# A nanobody against a DUF6922 protein

Our target is a DUF6922 domain-containing protein from Flavobacteriaceae: MKIVSLDLQSIPTVIFWDMDIKKISLNRDYKIIISRILMFTNKAYFDNNIKVLEKKFSVKKIISAVVESTDRISDEICSLLSQKYDITFNSKYSS

Our starting binder is this nanobody: DVQLVESGGGLVQPGGSLRLSCAASESLSSDEILAWYRQGPGEQRELVAVIAGETKPGYADSVKGRFTISRDNAKNMVYLLMSNLRPEDTAVYYCNRGPYDPWGQGTQVTVSS

In silico complex, binder last:
Amino acid sequence: MKIVSLDLQSIPTVIFWDMDIKKISLNRDYKIIISRILMFTNKAYFDNNIKVLEKKFSVKKIISAVVESTDRISDEICSLLSQKYDITFNSKYSS
Amino acid sequence: DVQLVESGGGLVQPGGSLRLSCAASESLSSDEILAWYRQGPGEQRELVAVIAGETKPGYADSVKGRFTISRDNAKNMVYLLMSNLRPEDTAVYYCNRGPYDPWGQGTQVTVSS
């Protein structure tokens, strides 16, 4: 999934299938928003999607969302994040 | 690796119905996220429907009310029931556990009068 902006109208609502999108706030729910976007990001769109996220969220917020996430983020994306931010992320769902 | 194999595509008239099947090579946990994607001619692959655990299924706005995703854990199957089909639903349909697994060959759905 490729994102263009963090306008909630432009993000496919299907990735928030278990939530009421009318009640989602970028400031309050940033951890869930970041983790869901990354869960549906592949290698081809990683650079694009991370640049869009960084326009709105600090790197610290992005790191905290990944660390605290209960969403399945792939080993490949975790590796790309670790490489980009020079830290270690472990996949919570590998094995 | 879990292998997911799509089937059930075909040629159908506008307004028609079709049920797609996705067979998993091994048992999937009940909390596994399973999704249908589609890719139309010259288009990017888009997420169509999601089913995960005991939560209600999610659908893209373009298919809400017309498509139903379901899961049969005893048979290791995921289904996409498509009704009231339109020409713009013409695509190769893929089943996957999010974008991080290898894509299968997909199943072609063609909606044409």

Numbering runs sequentially along each chain, without an antibody scheme. All structures and binding effects here are computed, and only experiments could confirm them.

The site combines a hydrophobic patch, formed by the target's Val14, Trp17, Met39 and Phe40, with a polar loop carrying Arg72 and Ser74. The nanobody meets the patch with CDR1, CDR2 and framework Leu47, and reaches Arg72 from CDR1 and CDR3. Mutations are always in the binder, and the residues they contact belong to the target. Each mutant is built on the best design so far, which we call the reference.

## The Trp17 patch and the Arg72 loop

We begin with Ile33→Val/Val50→Tyr/Ala52→Phe/Gly58→Met. Ile33 lies against Trp17 and Met39, Val50 and Ala52 against Trp17, and Gly58 grazes Val14 and Trp17. The predicted effect is strongly affinity-reducing, and no reliable pose emerges. Three larger side chains may crowd Trp17.

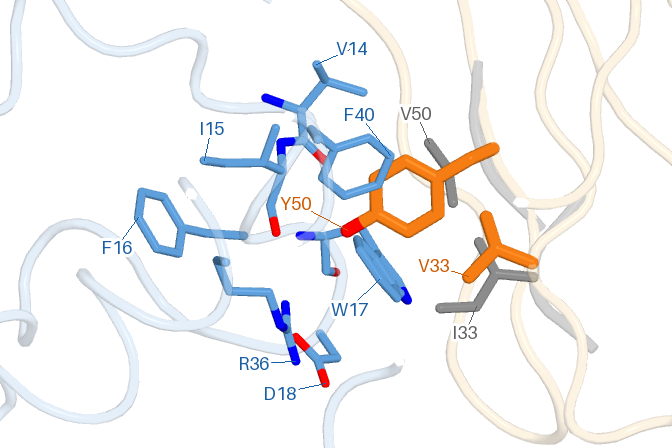
Val50→Tyr and Ile33→Val near target Trp17 and Phe40, overlaid on the earlier pose, with old side chains gray, new ones orange and target residues blue. Each close-up shows one of several predicted models, with close polar atoms joined by dashes; some don't hold up in repeat predictions, and the text doesn't count them.

Now take Lys56→Arg/Tyr100→Glu. Lys56 in CDR2 only brushes Trp17, while Tyr100 in CDR3 hydrogen-bonds to Arg72 and rests against it and Ser74. Relative to the reference, this mutant is predicted to bind better, so both mutations carry forward.

Arg56 hydrogen-bonds to the backbone of Trp17 and Met19. Glu100 lies along Asn42, Lys43, Ser74 and the like-charged Glu76, and hydrogen-bonds to the Lys43 backbone. The binder's Asp101 gains a salt bridge to Arg72, while its Arg97 settles against Arg72 and its Pro99 against Asn42. Better polar pairing plausibly explains the gain, though we cannot divide the credit.

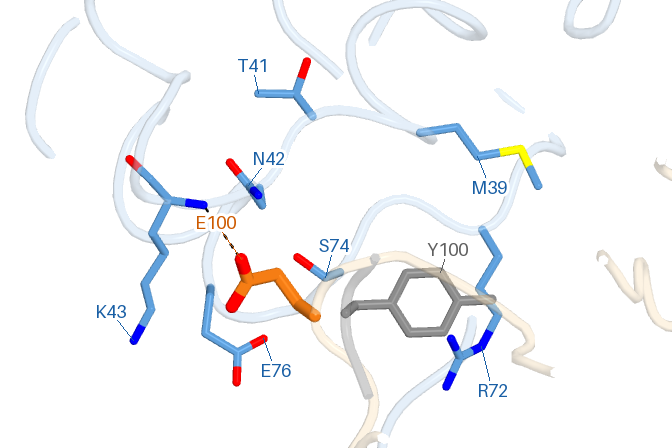
Tyr100→Glu among target Asn42, Lys43, Arg72, Ser74 and Glu76.

In Gly58→Trp/Arg97→Trp, we replace the glycine skimming Val14 and Trp17, and the arginine that leans on Arg72 despite their shared charge. Versus the reference, it binds far worse in the model, with no dependable pose. Any relief of repulsion may be outweighed by the difficulty of fitting two large rings.

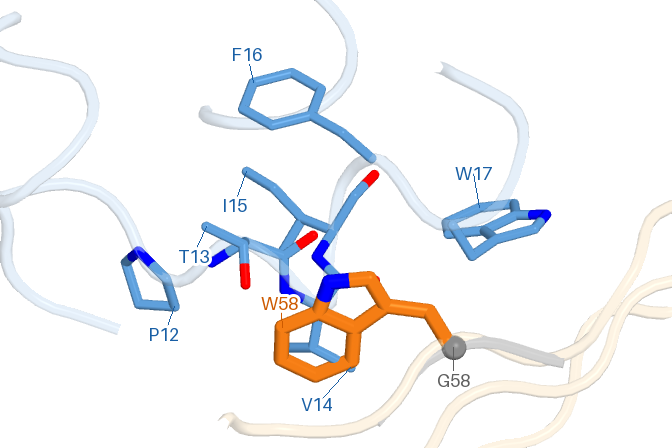
Gly58→Trp near target Val14 and Trp17, overlaid on the earlier pose.

Next comes Glu32→Gly/Ile33→Thr/Arg56→His/Asp101→Ser. Glu32 by now only grazes Arg72, Ile33 touches Trp17 and Met39, Arg56 has its backbone hydrogen bonds, and Asp101 its salt bridge. With these mutations, the complex is expected to be about as stable as before, and the reference stays.

Gly32 and Ser101 make no lasting contact, Thr33 keeps only Met39, and His56 brushes Trp17. The binder's Arg97 loses its packing with Arg72, while Val50 gains Phe40. The contacts don't explain why so many losses cost so little.

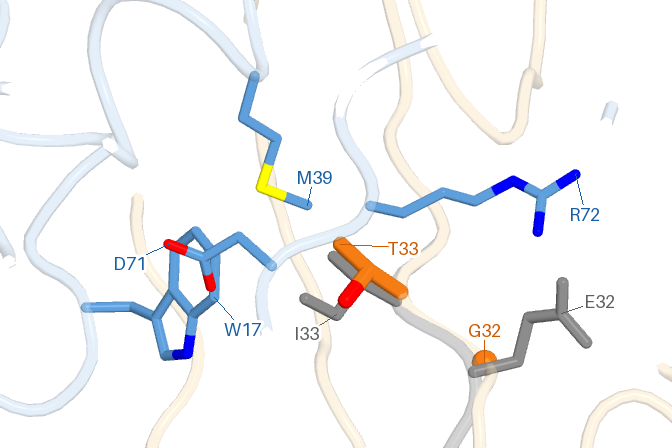
Ile33→Thr and Glu32→Gly near target Trp17, Met39 and Arg72.

## CDR3 and its partners across the site

Consider Ile33→Glu/Glu100→Gly, which replaces the hydrophobic neighbor of Trp17 and Met39 and the side chain bonded to the Lys43 backbone. The prediction is affinity-reducing.

Glu33 keeps both neighbors and adds a salt bridge to Arg72, but Gly100 offers only a backbone hydrogen bond to Tyr93. Arg56 loses its bond to Trp17, and Pro99 loses Asn42. The new salt bridge apparently cannot repay these losses and the cost of placing a charge beside hydrophobic residues.

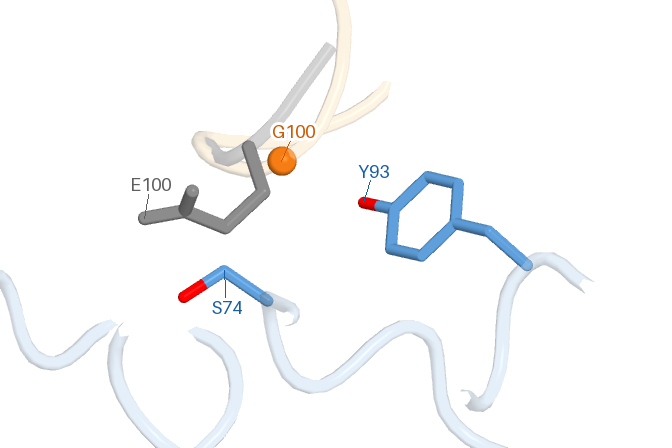
Glu100→Gly near target Ser74 and Tyr93, with the old binder overlaid on the new pose.

Val50→Met/Tyr59→Leu/Glu100→Arg/Asp101→Glu alters a Trp17 contact, a light touch on Thr13 and Val14, and the acids engaging Lys43 and Arg72. Relative to the reference, we expect far weaker binding, and the pose is unresolved. Arg100 would bring positive charge near Lys43 and Arg72, and Met50 may fit poorly.

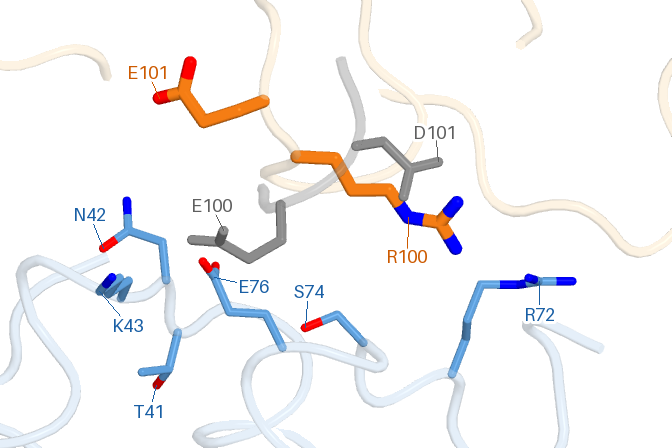
Glu100→Arg and Asp101→Glu near target Lys43, Arg72 and Glu76.

With Ile33→Trp/Thr55→Met, we change the residue against Trp17 and Met39, and a CDR2 threonine that hydrogen-bonds to Trp17 and touches Asp18. Modelled binding is far worse than the reference's, without a trustworthy pose. Tryptophan may be too large here, and methionine lacks threonine's hydroxyl.

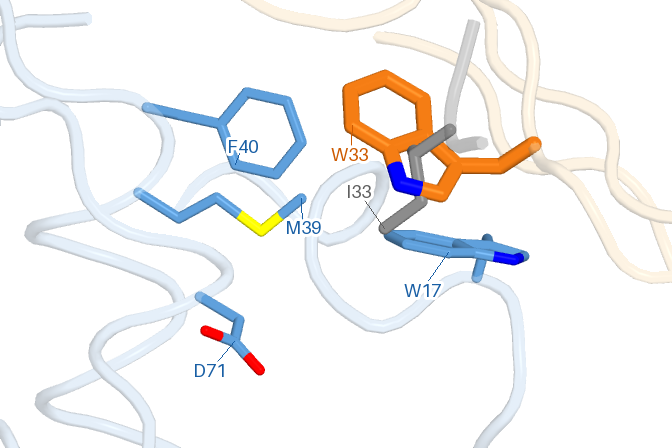
Ile33→Trp beside target Trp17, Met39 and Phe40.

Pro99→Gly/Glu100→Asp removes the ring resting against Phe40 and Asn42 and shortens the acid that reaches Lys43. Assuming the binder acquires both, the complex is predicted to be less stable.

Gly99 just grazes Asn42. Asp100 hydrogen-bonds to Ser74 and takes over the Arg72 salt bridge, leaving the binder's Asp101 near the like-charged Glu76. A looser loop with less well placed acids is a reasonable reading.

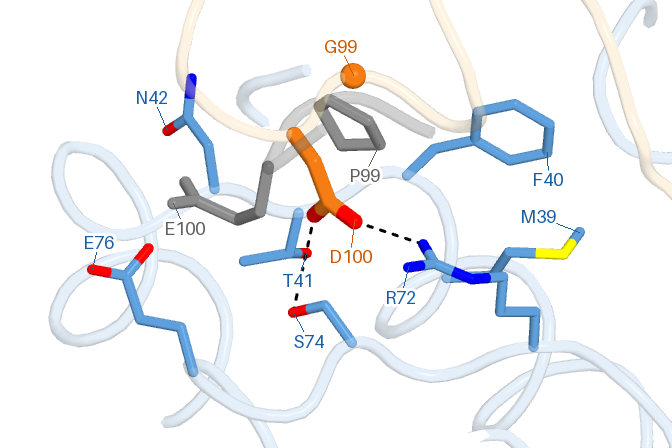
Glu100→Asp and Pro99→Gly near target Phe40, Asn42, Arg72 and Ser74.

## CDR2 along Val14 and Trp17

In Arg56→Ile/Gly58→Leu/Tyr59→Ile/Gly98→Asp, Arg56 is the residue bonded to the Trp17 and Met19 backbone. Gly58 and Tyr59 lightly touch the stretch around Val14, and Gly98 skims Arg72. We compute a strongly affinity-reducing effect, with no credible pose. Isoleucine cannot supply arginine's hydrogen bonds, and leucine may lack room at 58.

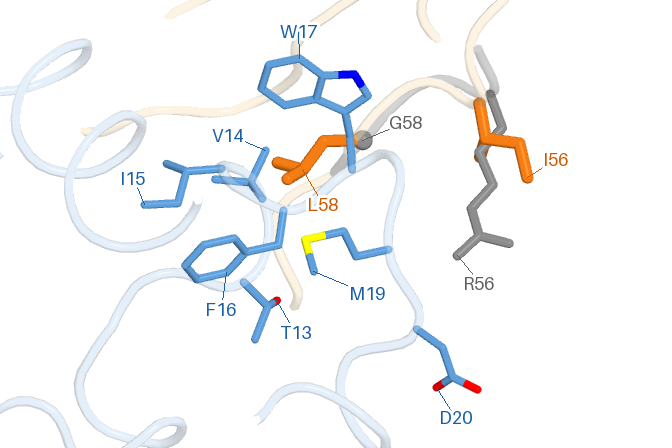
Gly58→Leu and Arg56→Ile near target Val14, Trp17 and Met19, overlaid on the earlier pose.

Arg56→Leu/Gly98→Arg revisits that backbone-binding arginine and the glycine near Arg72. Relative to the reference, the model suggests weaker binding.

Leu56 lies against Trp17, and Arg98 only brushes Arg72. The binder's Leu47 gains Met1 and Val50 gains Phe40, but Thr55 loses Trp17 and Asp18. Since histidine at 56 was tolerated in another combination, arginine's lost bonds may not be the whole story, and the added positive charge near Arg72 could contribute.

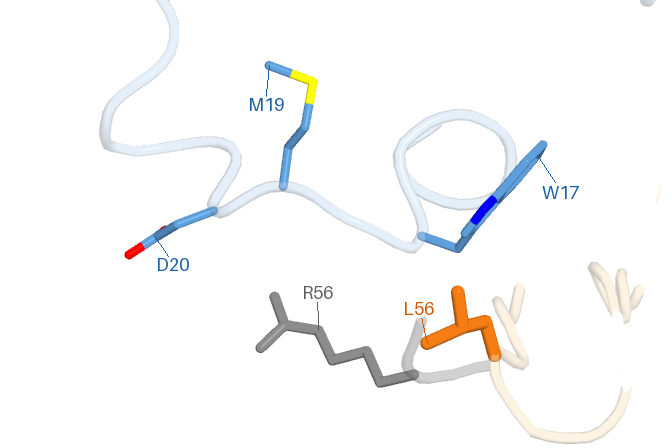
Arg56→Leu beside target Trp17, Met19 and Asp20.

Now Glu32→Leu/Val50→Ala changes a glancing contact with Arg72 and the valine against Trp17. Versus the reference, predicted binding is far worse, and no convincing pose appears. Glu32 could be replaced earlier, so suspicion falls on Ala50, which may leave a gap in the patch.

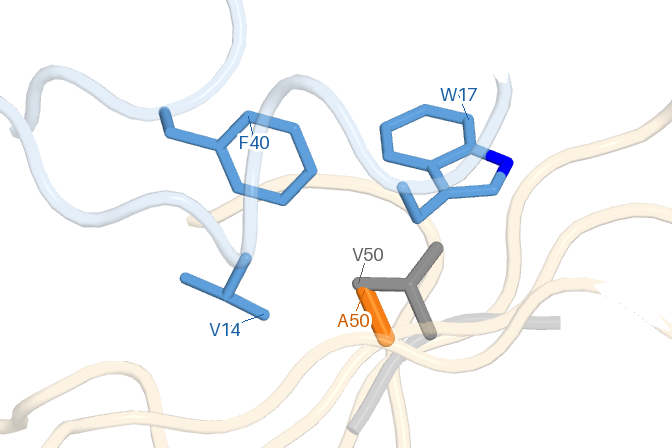
Val50→Ala among target Val14, Trp17 and Phe40.

## The loops facing Trp17, Phe40 and Arg72

Take Pro57→Glu/Tyr59→His/Arg97→Asn/Pro99→Ser. Pro57 grazes Trp17, and Tyr59 grazes Thr13 and Val14; Arg97 leans on Arg72, and Pro99 on Phe40 and Asn42. With these changes, the complex is expected to be far less stable, and its geometry is uncertain. Losing two prolines may loosen both loops.

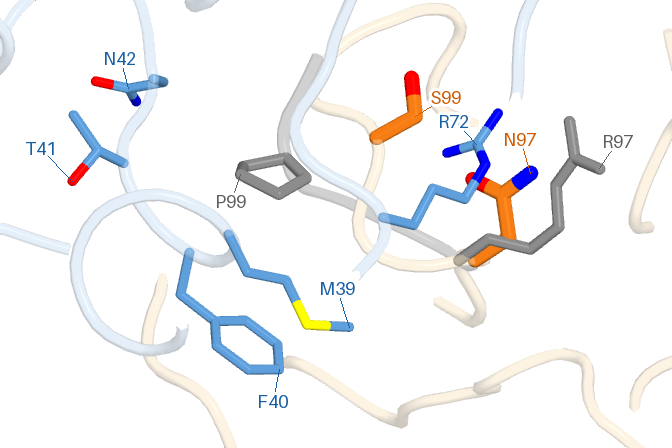
Pro99→Ser and Arg97→Asn near target Phe40, Asn42 and Arg72, overlaid on the earlier pose.

Glu32→Asp/Ala52→Ile/Pro57→Ile/Glu100→Asp changes light contacts with Arg72 and Trp17 at 32 and 57, the alanine against Trp17, and the acid reaching Lys43. The predicted effect is a large loss of affinity, with no settled pose. Isoleucine may crowd Trp17, and aspartate may fall short of Lys43.

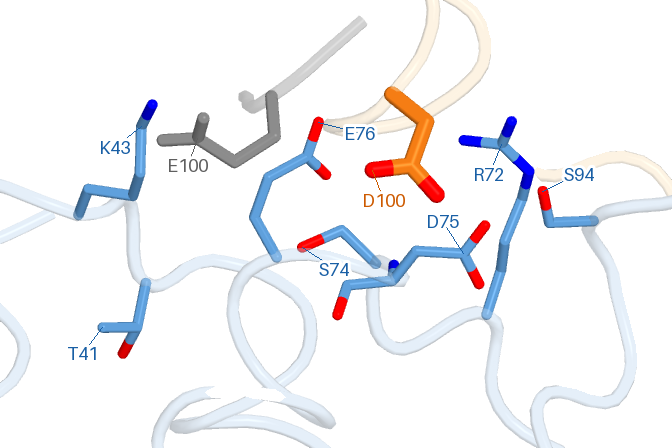
Glu100→Asp near target Lys43, Arg72, Ser74 and Glu76, overlaid on the earlier pose.

Val50→Tyr/Gly98→Lys replaces the valine against Trp17 and the glycine skimming Arg72. Relative to the reference, it is computed to bind far worse and cannot be placed reliably. Arginine at 98 still allowed a pose, which makes tyrosine's bulk the likelier cause.

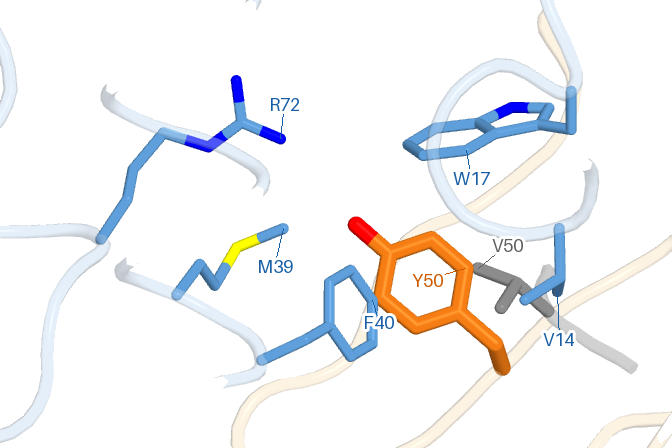
Val50→Tyr among target Val14, Trp17, Met39 and Phe40.

In Ile33→Ser/Pro57→Lys/Pro99→Ile/Glu100→Phe, the old residues contact Trp17 and Met39 from CDR1, brush Trp17 from CDR2, and span Phe40 to Lys43 from CDR3. Versus the reference, modelled binding is far weaker, and the pose is undetermined. Serine offers little hydrophobic surface and phenylalanine no side-chain hydrogen bond, though the lost prolines may matter as much.

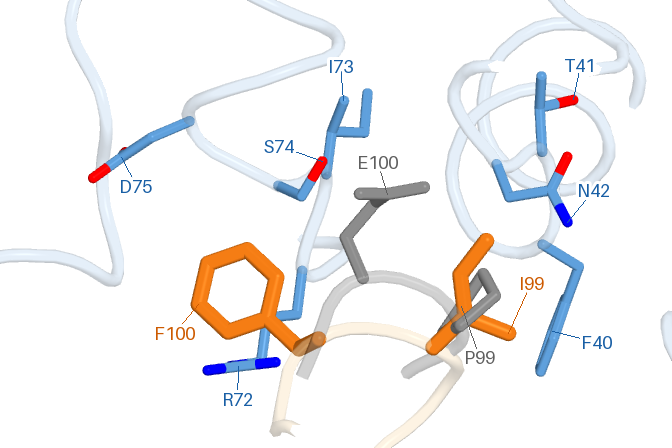
Glu100→Phe and Pro99→Ile near target Phe40, Asn42, Arg72 and Ser74, overlaid on the earlier pose.

Consider Ile33→Val/Leu34→Met/Gly58→Ser/Tyr59→Ser. Ile33 touches Trp17 and Met39, Leu34 has no lasting target contact, Gly58 skims Val14 and Trp17, and Tyr59 skims Thr13 and Val14. Assuming the binder acquires all four, the complex is predicted to be far more stable, and this becomes the reference.

Ser58 nestles against Val14 and Trp17 and hydrogen-bonds to the Val14 backbone. Val33, Met34 and Ser59 behave much like their predecessors. Val50 gains Phe40, Arg56 trades its Trp17 hydrogen bond for packing, and Thr55 lets go of Trp17 and Asp18. Serine seems small enough to fit at 58 while adding a polar anchor, but no mutant isolates its contribution.

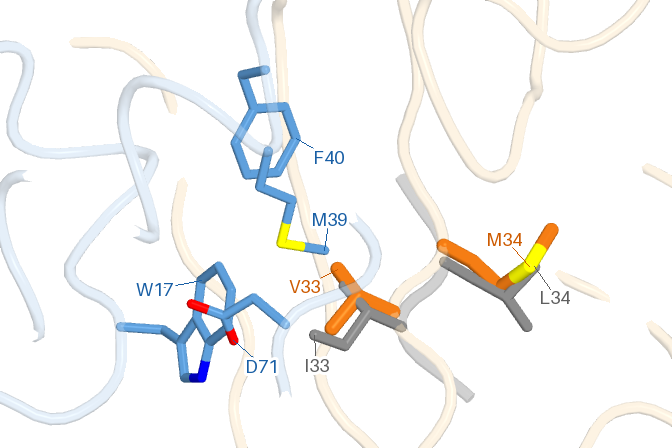
Ile33→Val and Leu34→Met, with target Trp17, Met39 and Phe40.

## The whole interface

That mutant is the overall best, with a confidently modelled interface and far better predicted binding than the start. It carries Ile33→Val/Leu34→Met/Lys56→Arg/Gly58→Ser/Tyr59→Ser/Tyr100→Glu.

Its sequence is: DVQLVESGGGLVQPGGSLRLSCAASESLSSDEVMAWYRQGPGEQRELVAVIAGETRPSSADSVKGRFTISRDNAKNMVYLLMSNLRPEDTAVYYCNRGPEDPWGQGTQVTVSS

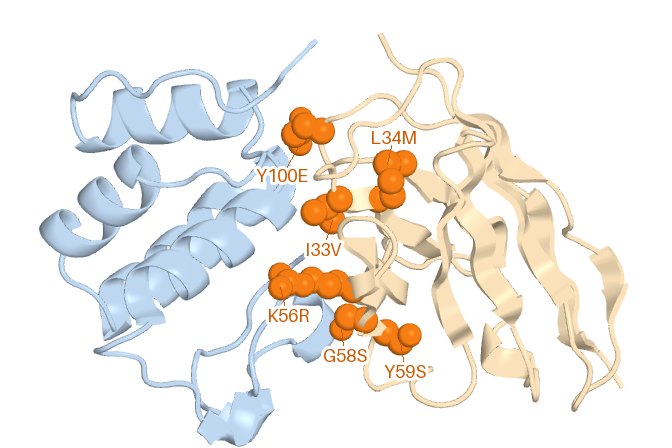
The final complex, with the target pale blue, the binder pale orange and side chains that differ from the start as orange spheres.

So what does this target want? Over its Val14, Trp17, Met39 and Phe40, the predictions favor modest hydrophobic side chains on the binder: Val33, Leu47, Val50 and Ala52. Beside them, they favor a small hydrogen-bonding residue at 58, with Arg56 against Trp17 and framework Asp61 bonded to Thr13.

In CDR3, they favor Pro99 against the target's Phe40, Thr41 and Asn42, and a glutamate at 100 that reaches the Lys43 backbone. Asp101 pairs with Arg72 and hydrogen-bonds to Tyr93, although it was dispensable in one combination. Arg97 stays beside Arg72 despite the like charge.

The predictions disfavor bulky residues at 33, 52 and 58, resizing Val50, removing the prolines at 57 and 99, and adding positive charge at 98 or 100. Every mutation came with others, so these preferences remain inferences from combinations.